Researcher: The binder covers a surface of helices and loops where acidic side chains lie among aromatic rings. The target is a barnase inhibitor from Solirubrobacterales, and the binder is a 93-residue minibinder.

Target sequence: MSVLTDPATAATSTPVPVLQDRLDTLRAQAHELGFTIVDVDLHDHPGSADLVARFAGPLQFPDWVGSTLDALTDALRDLSWHEAPGYLVVVDGPRDPRLAGVLQDAAEFQAQDGIPFWGVWVVPPPQTGP

Starting binder: SEEAKERRKEFVELRIHLKELMRRARQIPNLPLEERIEEIEEIIEEGEEVLEELERVPVENEDDRRDSERTFNLIEDLMEMLRELLREALAAQ

In silico complex, binder last:
Amino acid sequence: MSVLTDPATAATSTPVPVLQDRLDTLRAQAHELGFTIVDVDLHDHPGSADLVARFAGPLQFPDWVGSTLDALTDALRDLSWHEAPGYLVVVDGPRDPRLAGVLQDAAEFQAQDGIPFWGVWVVPPPQTGP
Amino acid sequence: SEEAKERRKEFVELRIHLKELMRRARQIPNLPLEERIEEIEEIIEEGEEVLEELERVPVENEDDRRDSERTFNLIEDLMEMLRELLREALAAQ
């Protein structure tokens, strides 16, 4: 039984730092379980509206979900329009405490529905020069 | 329609409120024993208000019926949790 299916563990762990060389295994596990996977790249330093848009496509946000972080928070707390056995959000880029808080909150609320919601933050390999 | 979009939004907001109440209920064992029953009763009152609000949302199609049922199921889950917490608090007195 995979730990990925445990909503309580997801809620207490999110966001989880994950080494870059472990991501393929994690994605394969999530995919096998039928999870919806959302990839969020932060290296271009998106504003709130762009950040929300990166969730809206993969999670099929309805038109009434706004473009603020508050709207994102509310949407991730429910996700009733995109039912899945679990969710995996992979964030690659500089740490953003606002987004980290949004993911932790989502994991807690989804756990109340018995749904694992995992937020992970990619830990890049050490740079060894050109 | 705009009216259908507003109903969807309202159902989601009610479920979010219920999940906030469930979060609050889970903290009850962390309260001093003499405060638990009052907190349980307050959450019950708020849950009953959510039920009243749910009953006022029009149900005009299949999506509405599904949303209403899902929201009602969360109310039932909350009330079951609160009944158990109440039994435990009374037994501990």

How do they meet?

Modeller: All the structures and binding outcomes here come from computation, not measurement. The binder mainly uses its first helix, which runs from target Asp63 and Trp64, past Asp74, Arg77 and Asp78, to Phe109, Gln112 and Asp113. Each candidate makes swaps in the best binder so far, the parent sequence, and is compared with it.

Researcher: What happens with Ile16Phe + Lys19Arg? Ile16 rests on target Asp74 and Arg77, while Lys19 contacts target Arg77, Phe109 and Gln112 and forms a salt bridge with Asp113.

Modeller: The candidate ranks worse, with no reliable placement on the target. The larger side chains may crowd this stretch, but neither can be blamed individually.

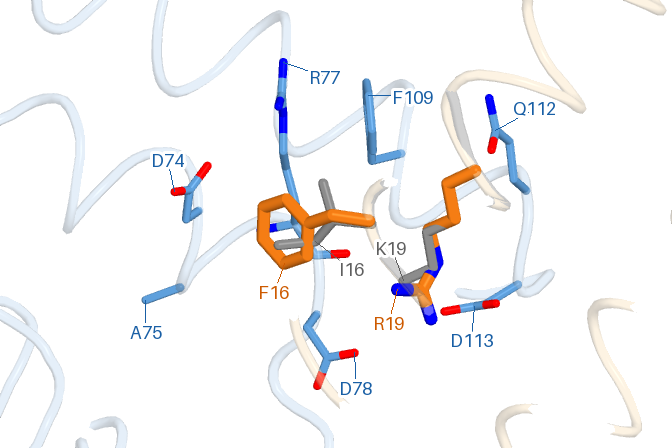
Ile16Phe + Lys19Arg is overlaid on the parent pose near target Arg77, Phe109 and Asp113, with old side chains gray, new ones orange and target residues blue. Only one of the repeated predictions is pictured each time, with dashes for its possible hydrogen bonds; the text follows the consensus of the predictions, so the two can differ.

Researcher: And Arg15Gln + Asp67Gly? Arg15 makes a salt bridge with target Asp78 and a hydrogen bond to Ser80. Binder Asp67, in the third helix, has no steady partner.

Modeller: Predicted binding weakens greatly, and the binder's position becomes uncertain. Glutamine cannot keep the salt bridge, and glycine may loosen the helix, so either could contribute.

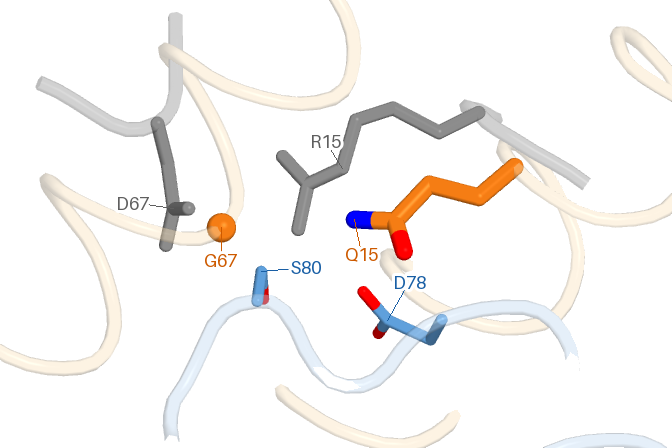
Arg15Gln + Asp67Gly is shown with target Asp78 and Ser80.

Researcher: Take Arg15Asn + Arg23Glu. This changes the same partner of target Asp78, along with Arg23, which pairs with target Asp105 and Glu108, touches Phe109 and lies near the like-charged Arg77.

Modeller: It ranks far worse and gives no dependable complex. Both swaps remove positive charge facing target acids, which plausibly costs attraction.

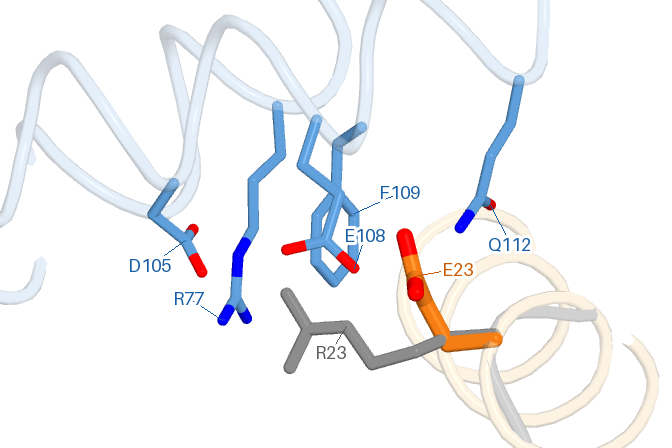
Arg23Glu is overlaid on the parent pose near target Arg77, Asp105 and Glu108.

Researcher: What about Arg15Asn alone, facing target Asp78 and Ser80?

Modeller: That also ranks far worse, with no settled pose, so this swap is damaging by itself. Short, neutral asparagine probably lacks both the reach and the charge to engage target Asp78.

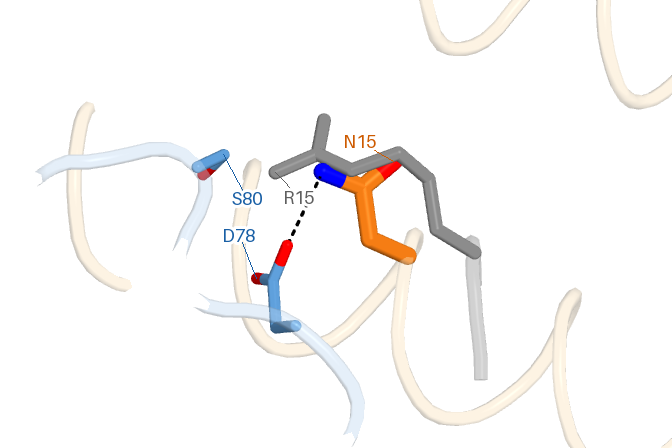
Arg15Asn appears beside target Asp78 and Ser80.

Researcher: How does Arg8Gly fare? This first-helix arginine only grazes target Trp64.

Modeller: It is predicted to strengthen binding and joins the parent sequence. Gly8 still just brushes the ring. Binder Arg15 now nestles against target Asp78 and Ser80, and binder Arg26 hydrogen-bonds to the backbone of target Gln112, though salt bridges to target Asp105 and Asp113 disappear. Removing a long side chain may let the helix settle differently, but the local contact doesn't explain the gain.

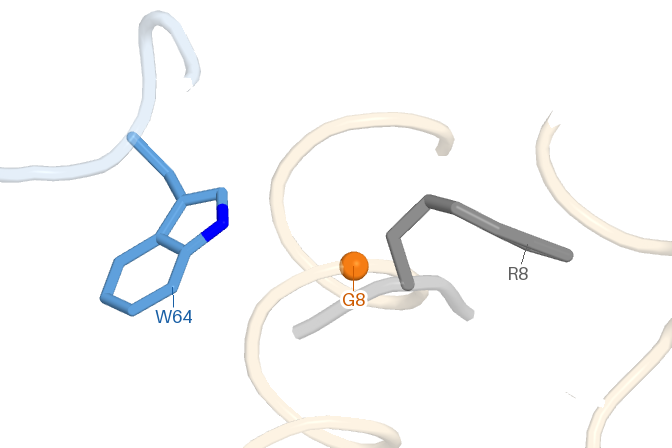
Arg8Gly is shown with target Trp64.

Researcher: Consider Arg23His. In the new parent sequence, Arg23 leans on target Gln112 and hydrogen-bonds to it through its own backbone.

Modeller: The modelled interface improves greatly, and the swap is kept. His23 stays against target Gln112, binder Lys19 regains its salt bridge with target Asp113, and binder Val12 reaches target Asp74. Some contacts go, including hydrogen bonds to target Ser80 and Arg77. A compact ring may fit here more easily than a long, charged chain.

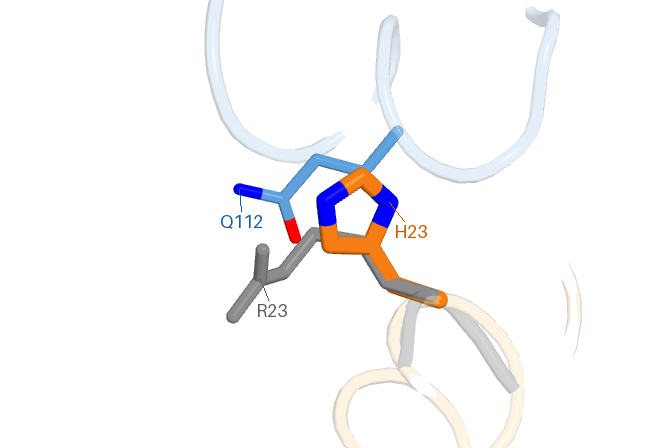
Arg23His appears near target Gln112, with the earlier binder overlaid on the new pose.

Researcher: What of Val12Lys + Arg15Ser? Val12 sits against target Trp64, Asp74 and Asp78, and Arg15 against target Asp78 and Ser80.

Modeller: This pair ranks far worse, with no trustworthy pose. Serine gives up the salt bridge, while lysine puts charge into a packed site. Both are plausible causes.

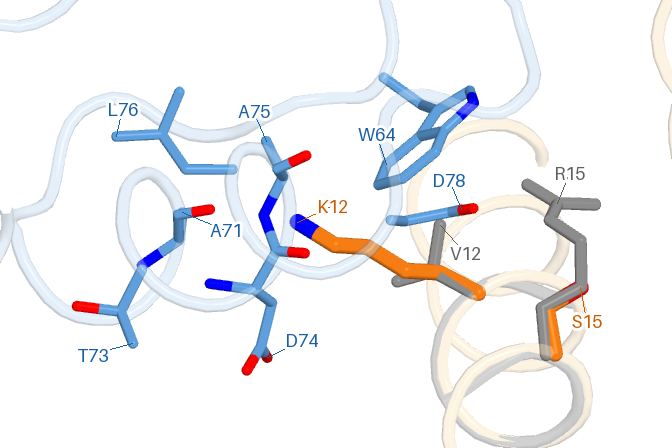
Val12Lys + Arg15Ser is overlaid on the parent pose near target Trp64, Asp74 and Asp78.

Researcher: And Val12Lys by itself, among that tryptophan and those two aspartates?

Modeller: It is predicted to weaken binding sharply, again leaving the placement unresolved. Despite the nearby acids, this spot seems to need nonpolar packing. Partly burying a lysine strips water from its charge, a cost that only well-placed partners repay.

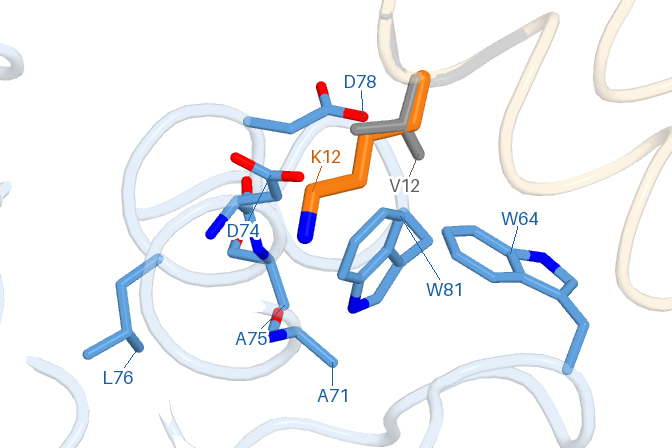
Val12Lys is overlaid on the parent pose among target Trp64, Asp74, Asp78 and Trp81.

Researcher: Further along the helix is Arg26Phe. Arg26 hydrogen-bonds to the backbone of target Gln112 and forms a salt bridge with Asp113.

Modeller: The modelled interface deteriorates badly. The binder shifts, and Phe26 hardly reaches target Gln112. Its ring offers neither a positive charge nor a hydrogen-bond donor, so this end probably loses an anchor.

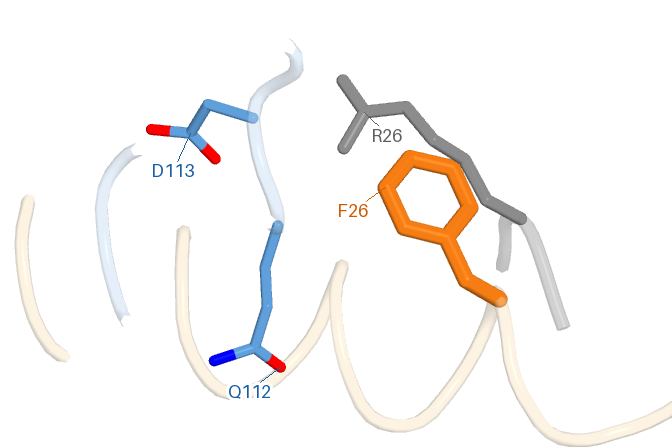
Arg26Phe is shown with target Gln112 and Asp113.

Researcher: What does Lys9Glu + Arg66Gln do? Lys9 skims target Trp64, and Arg66, in the third helix, now has no lasting target contact.

Modeller: The candidate ranks better, and both swaps carry forward. Glu9 lies against target Trp64, while Gln66 remains unengaged. Binder Glu20 gains a salt bridge with target Arg77, and binder His23 adds packing with target Phe109 and a hydrogen bond to Asp113. These distant gains suggest a subtle reseating, which cannot be assigned to either swap.

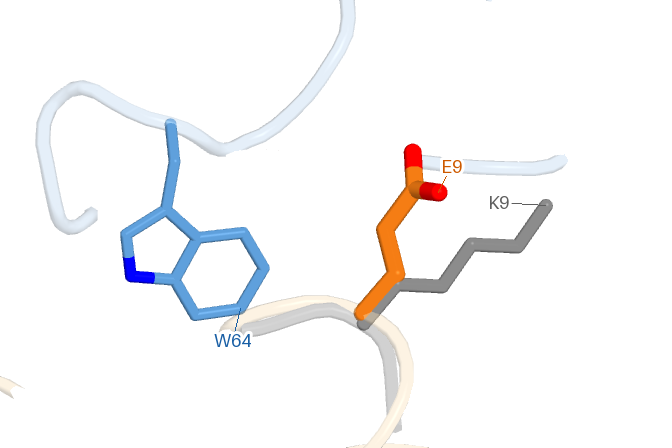
Lys9Glu appears beside target Trp64.

Researcher: How about Val12Glu + His23Arg? Val12 contacts target Trp64, Asp74 and Asp78, while His23 contacts target Phe109, Gln112 and Asp113.

Modeller: Predicted binding is much weaker, and no convincing pose emerges. The target aspartates would likely repel glutamate, and arginine undoes an earlier gain.

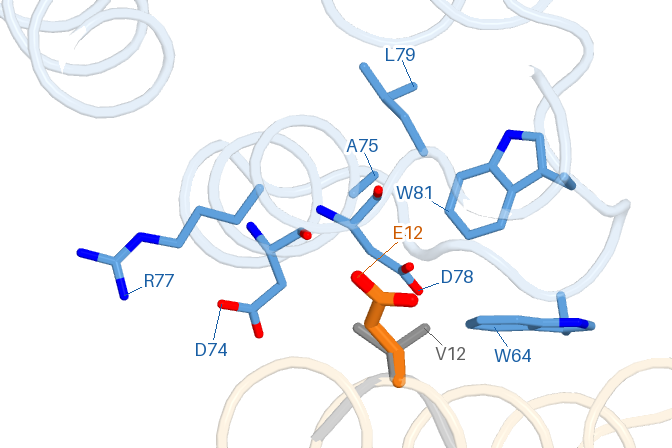
Val12Glu is overlaid on the parent pose near target Trp64, Asp74 and Asp78.

Researcher: And Asp63Glu, in the binder's third helix? That aspartate has no regular contact with the target.

Modeller: The ranking is essentially unchanged, so the parent sequence stays. Binder Glu63 just reaches target Trp64, apparently too lightly to matter.

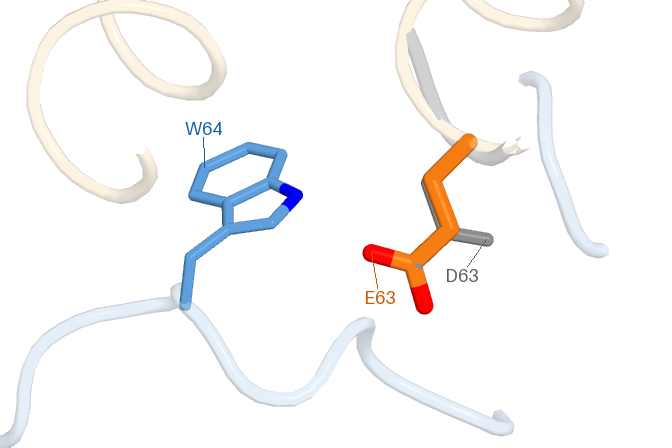
Binder Asp63Glu is shown with target Trp64.

Researcher: Take Lys19Glu + His23Asp. Both old residues touch target Phe109 and engage Asp113, the lysine by a salt bridge and the histidine by a hydrogen bond.

Modeller: It ranks far worse, without a reliable bound arrangement. Two partners of target Asp113 become acids, so repulsion probably replaces attraction, though their separate effects are unknown.

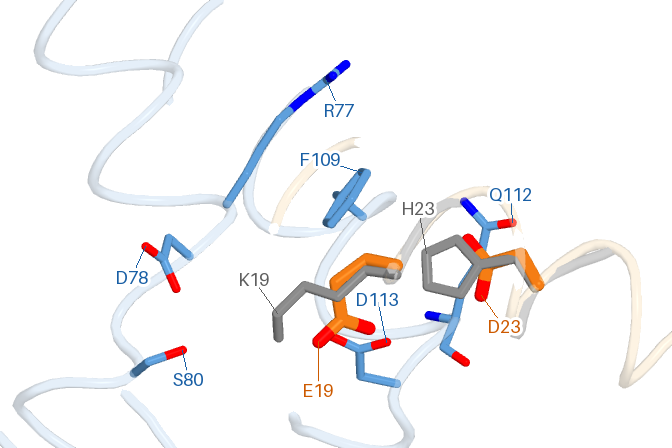
Lys19Glu + His23Asp is overlaid on the parent pose near target Phe109, Gln112 and Asp113.

Researcher: What happens with Glu9Leu, where the glutamate rests on target Trp64?

Modeller: The modelled interface deteriorates. Leu9 still meets the ring, but binder Val12 loses its packing with target Asp74, as does binder Arg15 with target Ser80. A hydrophobic side chain beside the tryptophan is apparently not enough, and leucine's shape may disturb its neighbours.

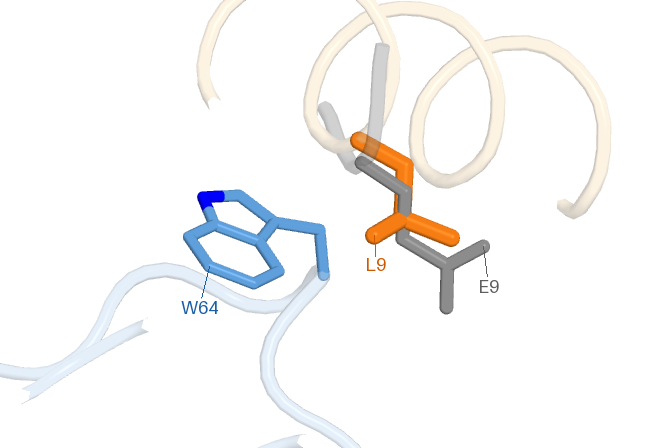
Glu9Leu appears beside target Trp64.

Researcher: And Glu9Lys + His23Arg? That restores two starting residues, replacing the glutamate on target Trp64 and the histidine on target Phe109, Gln112 and Asp113.

Modeller: Together they are predicted to weaken binding greatly. Lys9 keeps the tryptophan contact, and Arg23 engages target Glu108 and Gln112. However, the salt bridges from binder Lys19 to target Asp113 and from binder Glu20 to target Arg77 vanish. Arginine may find its own partners at its neighbours' expense, although the lysine could contribute too.

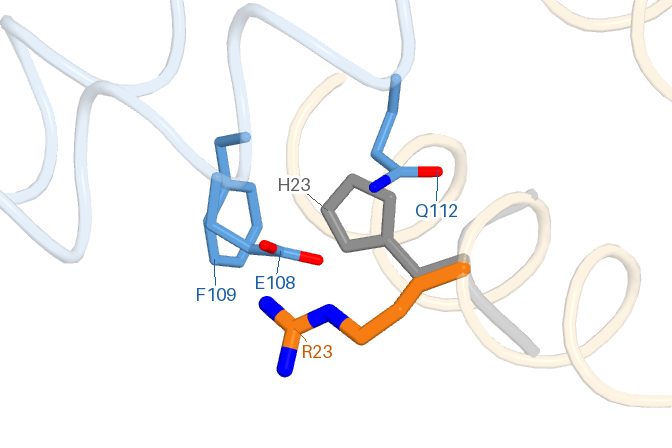
His23Arg appears near target Glu108, Phe109 and Gln112, with the earlier binder overlaid on the new pose.

Researcher: Consider Ile16Val + Glu20Ser. Ile16 lies across target Asp74, Arg77 and Phe109, while Glu20 pairs with target Arg77 and touches Phe109.

Modeller: This candidate ranks worse. Val16 keeps target Arg77 and Phe109 but misses Asp74, and Ser20 merely brushes target Phe109, with no salt bridge. The shorter side chains seem to leave the middle of the site underfilled.

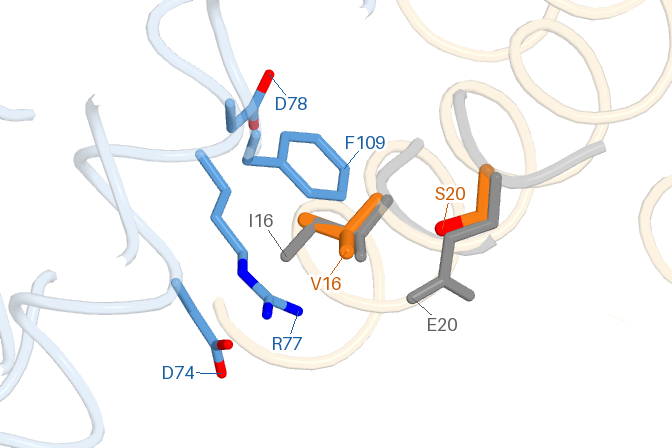
Ile16Val + Glu20Ser is shown with target Asp74, Arg77 and Phe109.

Researcher: What about Asp77Lys, a charge reversal in the binder's third helix, at a position with no steady target contact?

Modeller: Predicted binding stays about level, and the swap is not kept. The lysine finds no partner either, which probably explains the indifference.

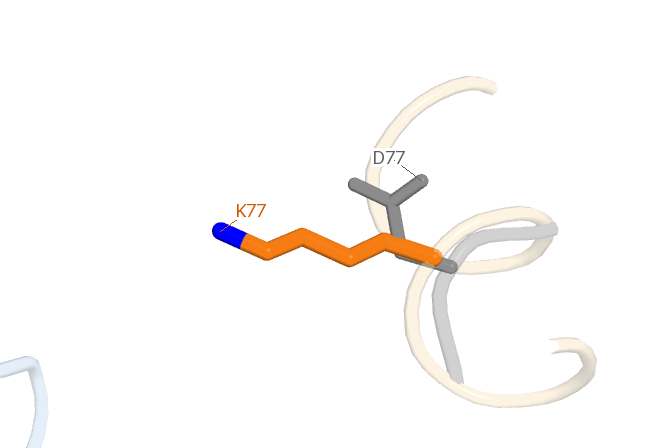
Binder Asp77Lys is shown with no target residue near enough to draw.

Researcher: How does Glu9Val + Val12Met fare? Both old residues meet target Trp64, and Val12 also touches target Asp74 and Asp78.

Modeller: The modelled interface improves, making this the parent sequence. Val9 only grazes target Trp64, whereas Met12 keeps the old contacts and adds target Trp81. Flexible, uncharged methionine plausibly fills the space between the tryptophans, but no candidate separates the two swaps.

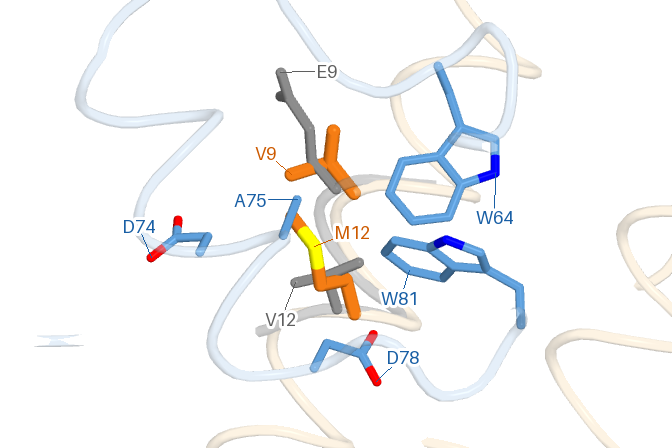
Glu9Val + Val12Met appears among target Trp64, Asp74, Asp78 and Trp81.

Researcher: And Ile40Leu, in the second helix, where the isoleucine makes no consistent target contact?

Modeller: It ranks about the same and is left out. Leucine also stays off the target, so this conservative swap probably changes little.

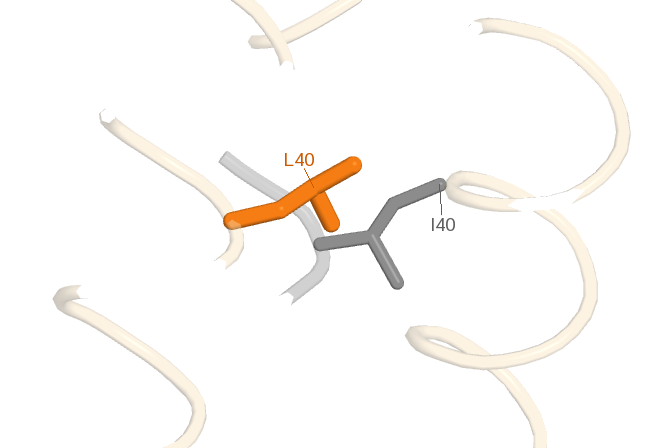
Ile40Leu is shown with no target residue within drawing distance.

Researcher: Which design comes out best overall?

Modeller: The one carrying Arg8Gly + Lys9Val + Val12Met + Arg23His + Arg66Gln. It ranks far better than the start, and its interface is predicted with confidence.

Final binder: SEEAKERGVEFMELRIHLKELMHRARQIPNLPLEERIEEIEEIIEEGEEVLEELERVPVENEDDRQDSERTFNLIEDLMEMLRELLREALAAQ

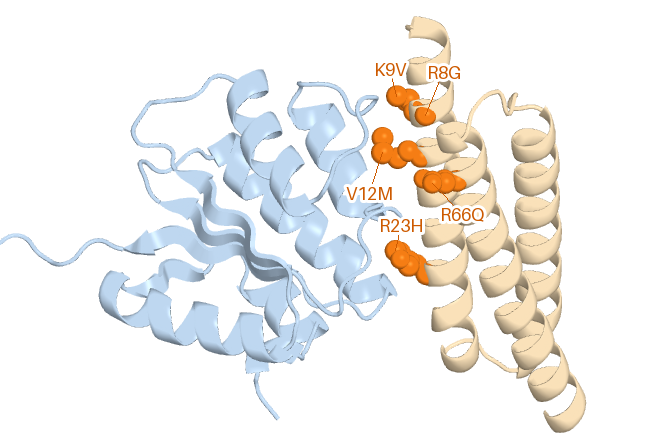
The whole final complex has the target in pale blue, the binder in pale orange and side chains that differ from the start as orange spheres.

Researcher: So what does this target want from a binder?

Modeller: The predictions favor a helix combining nonpolar packing with well-placed charges. Binder position 12 suits a nonpolar side chain, with methionine reaching target Trp64 and Trp81, and isoleucine at 16 spans target Asp74, Arg77 and Phe109. Around them, binder Arg15 pairs with target Asp78, binder Glu20 with target Arg77, and binder Lys19 and Arg26 with target Asp113. Histidine is favored over arginine at binder position 23, as is glycine at 8.

The clearest things to avoid in the binder are lysine at 12, asparagine at 15 and phenylalanine at 26, each predicted to weaken binding greatly on its own. Leucine at 9 also ranks below glutamate. With less certainty, the paired swaps argue against acids at 12, 19 or 23, enlarging 16 and 19 together, and shortening 16 and 20 together.